Designing an antibody Fv against a Pseudomonadota transcriptional regulator

The target, a transcriptional regulator from Pseudomonadota or possibly one domain of it: MSQLNSIDKGLEVFDNLPESAFVRLPVVMGLFSCSAPTVWRRVAEEVIPRPKKLSGITLWNVGELRKTLSSLEG

The starting Fv: VH: QVQLQETGGGLVQPGASMKLSCKASGFTFDGTISYWVRQRPGQGLEWVAWIFLFDGLADYNDKVKGRATITRDTSSNTAYLQMSSLTSEDTAVYYCARLEGTTDYWGQGTTVTVSS VL: DIVLTQTPLTLPVSPGQRATISCRASQSVESFGFNDLQWYQQKPGQPPKLLVYWASKLASGVPARFSGSGSGTDFTLTIHPVEPEDFATYFCQQTKTSPATFGGGTKLEIK

The site is largely helical, centred on the target's stretch from Ser35 to Glu45. VH meets Pro37, Trp40 and a neighbouring strand, VL meets Thr38, Arg42 and a patch around Leu69, and both touch Arg41. Numbering is sequential along each chain, with antibody residues marked VH or VL and all others belonging to the target. Every structure and binding effect here comes from calculation, and none from experiment.

1. VH F54L + VL D36N is predicted to bind worse than the starting design. Originally, VH Phe54 lies against Lys53, Gly56 and Ile57, while VL Asp36 touches Thr38 and forms a salt bridge with Arg42. The variant gives up a ring and a charge, but it has no reliable pose to show which loss matters.

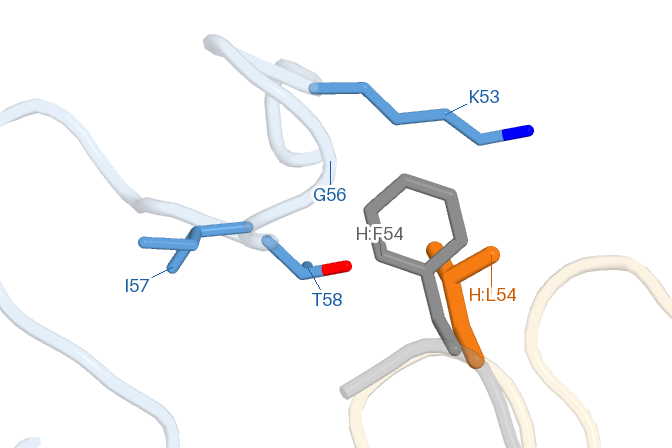
VH F54L beside Lys53, Gly56 and Ile57, with the old side chain gray, the new one orange and target residues blue. The close-ups each come from a single predicted structure, whose polar contacts are dashed; the text follows the consensus of the predictions, so the two can differ.

2. VH F52W + VH L57R scores about level with the starting design. Like the phenylalanine it replaces, VH Trp52 rests on Trp40, though it trades Thr58 for Leu25. VH Arg57 keeps Pro26 but lets go of Gln3 and Leu25. Either both positions are tolerant or the effects cancel.

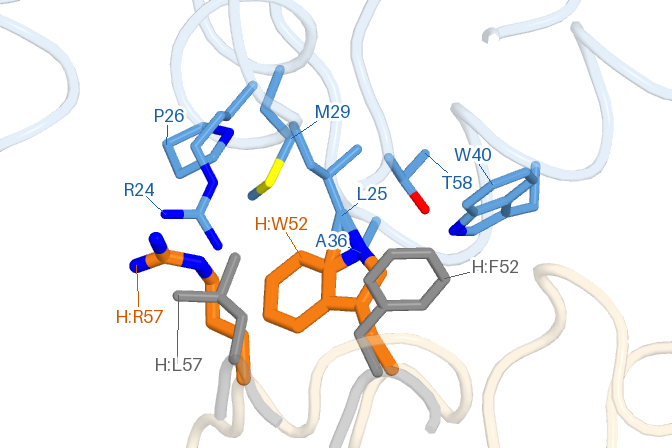
VH F52W + VH L57R near Leu25, Pro26, Trp40 and Thr58.

3. VL F32M + VL S98D is predicted to be harmful. VL Phe32 nestles among the target's Phe32, Leu69, Leu72 and Glu73, whereas VL Ser98 only grazes Ser35. Flexible methionine may suit that greasy patch less well than a flat ring, but the variant's pose is uncertain and the added charge could also be responsible.

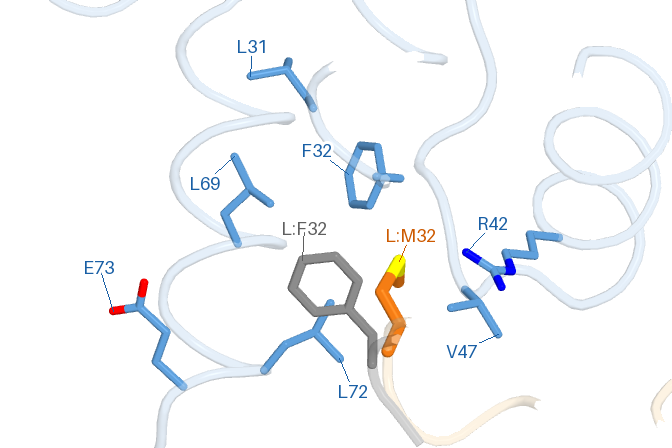
VL F32M among the target's Phe32, Leu69, Leu72 and Glu73.

4. VH D55E + VL A100L scores above the starting design. One carbon longer than aspartate, VH Glu55 keeps the salt bridge with Arg24, reaches Ile57 and hydrogen-bonds to the side chain and backbone of Thr58. VL Leu100 meets Pro37, where alanine made no lasting contact. Extra reach may help at either position, and both substitutions carry forward into the best design so far.

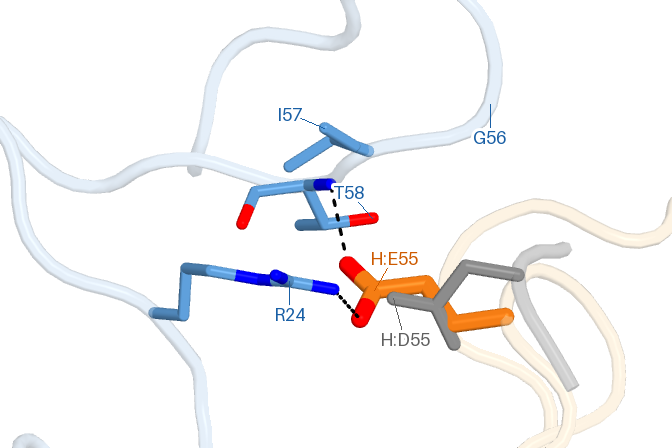
VH D55E with Arg24, Ile57 and Thr58.

5. VL T95P + VL L100A is predicted to bind worse than the best design so far. Proline lacks threonine's hydroxyl and backbone NH, and VL 95 loses its side-chain hydrogen bond to Thr38 and its backbone-to-backbone bond with Ser35. Alanine at VL 100 gives up Pro37. These losses plausibly outweigh new polar contacts from VL Gln38 to Arg41 and VL Lys57 to Glu45.

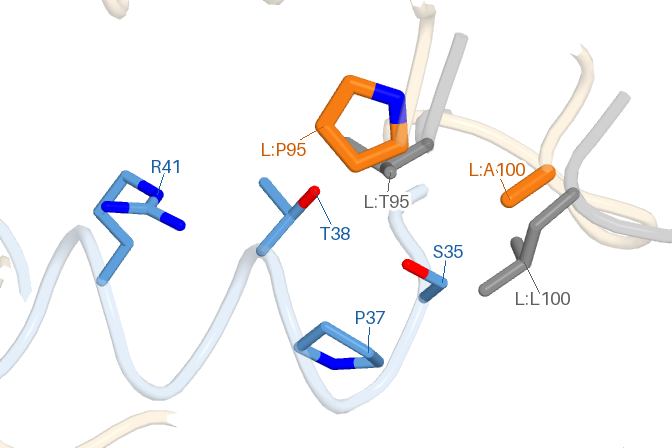
VL T95P + VL L100A near Ser35, Pro37 and Thr38.

6. VL F32G + VL L100F scores far below the best design so far, and no dependable pose emerges. Glycine removes the whole side chain that covered Leu69 and Leu72, and it may loosen the loop. Phenylalanine could also crowd the space beside Pro37, so the cost cannot be assigned to either alone.

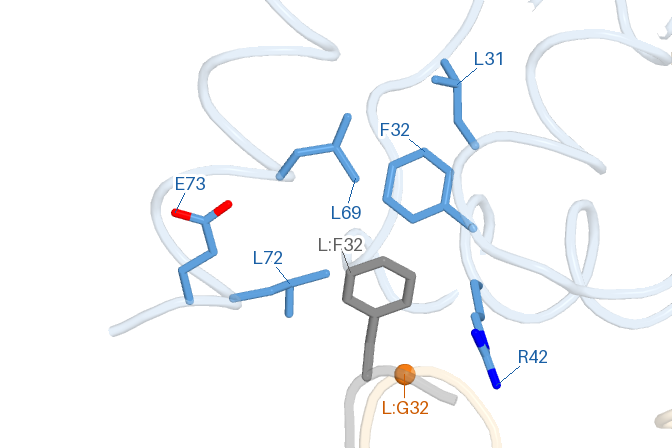
VL F32G facing the target's Phe32, Leu69, Leu72 and Glu73.

7. VH F52E is predicted to be helpful and joins the best design so far. Glutamate still lies against Leu25 and Trp40 but leaves Thr58. Nearby, VH Thr32 and VH Phe54 settle onto Trp40, while VH Phe54 leaves Gly56 and Ile57 and VH Asp30 loses its salt bridge with Lys53. A slimmer side chain may let the loops gather around Trp40, though the contacts do not clearly explain the gain.

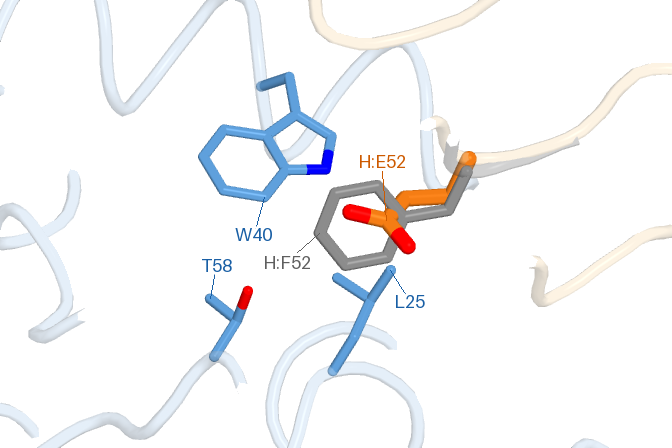
VH F52E beside Leu25, Trp40 and Thr58.

8. With VH T32F + VL F34W, the design is predicted to bind worse. VH 32 still touches Trp40, and VL 34 still touches Arg42 and Val47. The larger side chains find no new partners, and the contacts offer no evident reason for the decline.

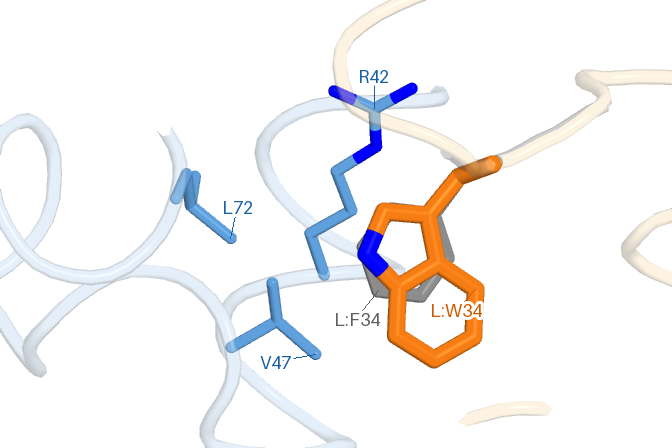
VL F34W next to Arg42, Val47 and Leu72.

9. VL D36Y + VL L100W is predicted to be very harmful. VL Tyr36 stays against Thr38, but the salt bridge with Arg42 becomes a neutral hydrogen bond. VL Trp100 presses on Pro37, which leucine by now only brushes. VH gains some packing elsewhere, yet hydrogen bonds to Arg41 and to the backbones of Phe32 and Thr58 disappear. Lost charge and added bulk may both disturb the fit.

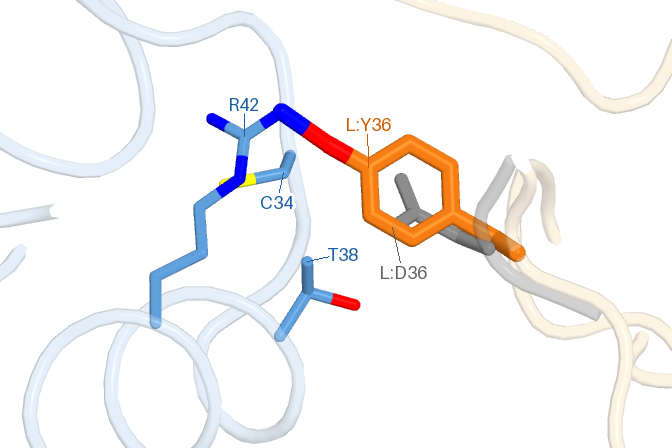
VL D36Y with Cys34, Thr38 and Arg42.

10. VH L57I is predicted to be harmless, with no real gain, so leucine stays. Isoleucine keeps Gln3 and Leu25 and exchanges Leu4 for Pro26. Together with the arginine in variant 2, this suggests that the position does not need one exact shape.

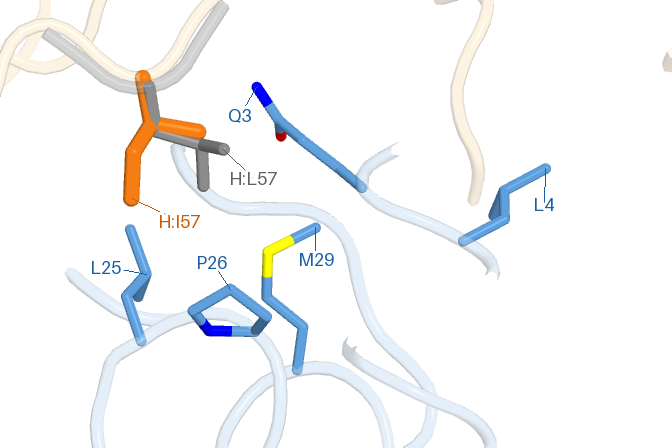
VH L57I near Gln3, Leu4, Leu25 and Pro26.

11. VH F54L, this time alone, scores about the same as the best design so far and is not kept. Leucine holds on to Trp40 but loses Lys53. VH Glu52 gains a hydrogen bond to Trp40, and VH Glu55 trades its Arg24 salt bridge for closer contact with Thr58. This casts suspicion on VL D36N in variant 1, although the surroundings of VH 54 have changed since then.

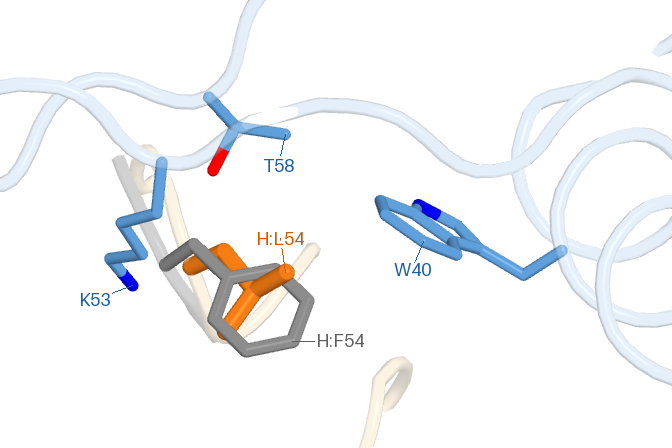
VH F54L with Trp40, Lys53 and Thr58.

12. VH T102V + VL F34Y is predicted to bind better, and both substitutions are carried forward. Valine replaces threonine's hydroxyl with a methyl group, keeping the backbone hydrogen bond to Arg41 and the contact with Glu45 while adding packing against Arg41. VL Tyr34 touches Arg42 and Val47, just as phenylalanine did. Covering the nonpolar part of Arg41 is a plausible benefit, but neither substitution is tested alone.

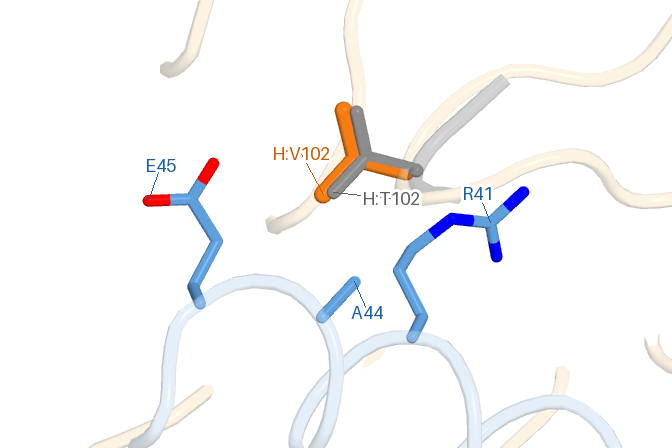
VH T102V beside Arg41, Ala44 and Glu45.

13. VH L57Y + VL D36E scores below the best design so far. VH Tyr57 keeps Leu25 and exchanges Gln3 and Leu4 for Pro26. VL Glu36 retains the Arg42 salt bridge and adds a hydrogen bond to Thr38. Elsewhere, VH Trp50 reaches Met29, but VH Asp104 loses its salt bridge with Arg41. That loss may be the cost, and keeping a charge at VL 36 does not guarantee a good score.

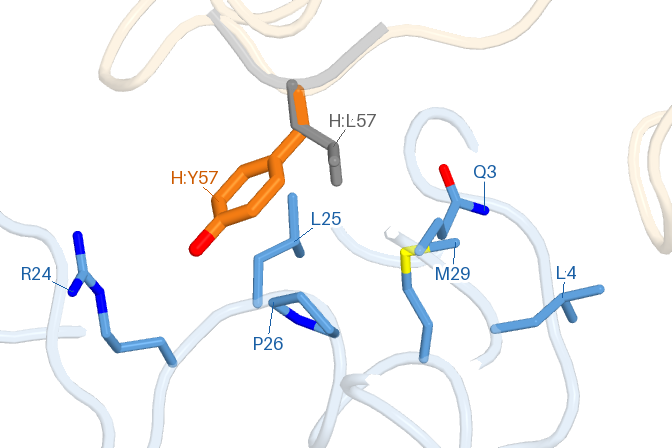
VH L57Y near Gln3, Leu4, Leu25 and Pro26.

14. VL F32Y + VL K96L is predicted to be helpful, and the pair enters the best design so far. VL Tyr32 keeps all of the ring's packing and adds a hydrogen bond to the backbone of Leu31. VL Leu96 preserves the backbone bond with Ser35 and brings a nonpolar side chain against Cys34. VH Glu52 also hydrogen-bonds to Trp40, while VL Ser31 and VL Tyr34 each lose a contact with Arg42. Either substitution could account for the gain.

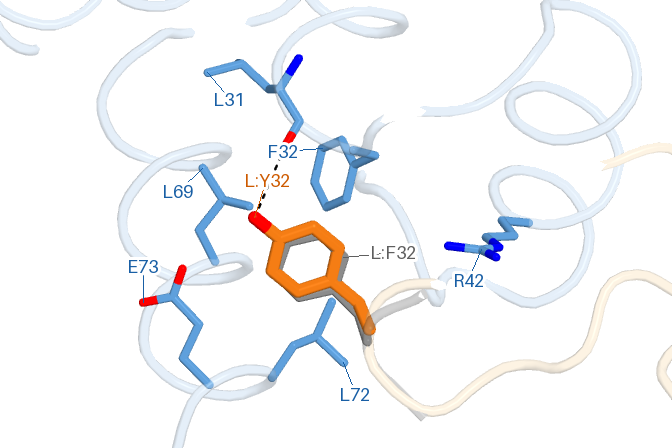
VL F32Y with the target's Leu31, Phe32, Leu69, Leu72 and Glu73.

15. VH G101D + VL L100K is predicted to bind far worse. Beforehand, VH Gly101 skims Arg41 and Ala44, and VL Leu100 skims Ser35 and Pro37. There may be no room for a side chain at the glycine, or lysine's charge may be poorly accommodated near Pro37. Without a trustworthy pose, both ideas remain guesses.

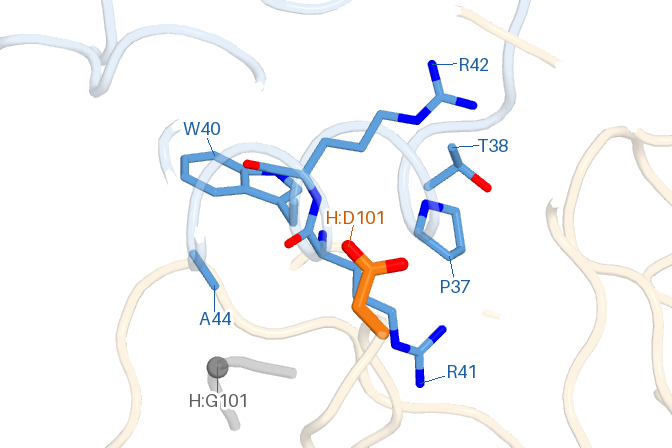
VH G101D, laid onto the earlier design's pose, near Trp40, Arg41 and Ala44.

The best design overall is variant 14, which carries VH F52E + D55E + T102V and VL F32Y + F34Y + K96L + A100L. It is predicted to bind far better than the starting design, and its interface is modelled with confidence.

Its sequence: VH: QVQLQETGGGLVQPGASMKLSCKASGFTFDGTISYWVRQRPGQGLEWVAWIELFEGLADYNDKVKGRATITRDTSSNTAYLQMSSLTSEDTAVYYCARLEGVTDYWGQGTTVTVSS VL: DIVLTQTPLTLPVSPGQRATISCRASQSVESYGYNDLQWYQQKPGQPPKLLVYWASKLASGVPARFSGSGSGTDFTLTIHPVEPEDFATYFCQQTLTSPLTFGGGTKLEIK

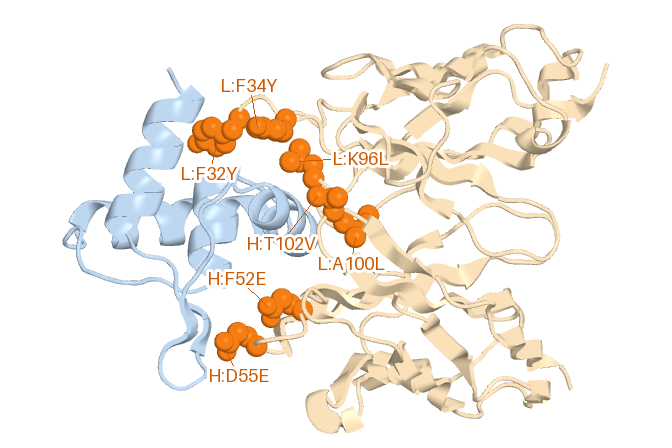
The final complex, with the target pale blue, the Fv pale orange and side chains that differ from the start shown as orange spheres.

The predictions favor a binder that covers the target's central helix and pairs its arginines with acids. Arg41 takes VH Asp104, Arg42 takes VL Asp36, and Arg24 takes VH Glu55. Nonpolar contact with Pro37, Trp40 and Arg41 comes from residues such as VH Ile33, Trp50, Leu99 and Val102, and from VL Trp54. Beside Trp40, glutamate is preferred to phenylalanine at VH 52, the only gain traced to a single substitution.

The patch around Leu69 and Leu72 appears to want an aromatic ring at VL 32, ideally a tyrosine that also reaches the Leu31 backbone. VL Thr95 supplies hydrogen bonds to Ser35 and Thr38, with VL Leu96 covering Cys34. VH 54 and VH 57 tolerate modest nonpolar swaps.

On the evidence of paired substitutions, the predictions argue against removing the ring at VL 32, replacing VL Asp36, putting proline at VL 95, or enlarging VH 32 and VL 34 to phenylalanine and tryptophan. They also disfavor aspartate in place of VH Gly101, and large rings or lysine in place of VL Leu100.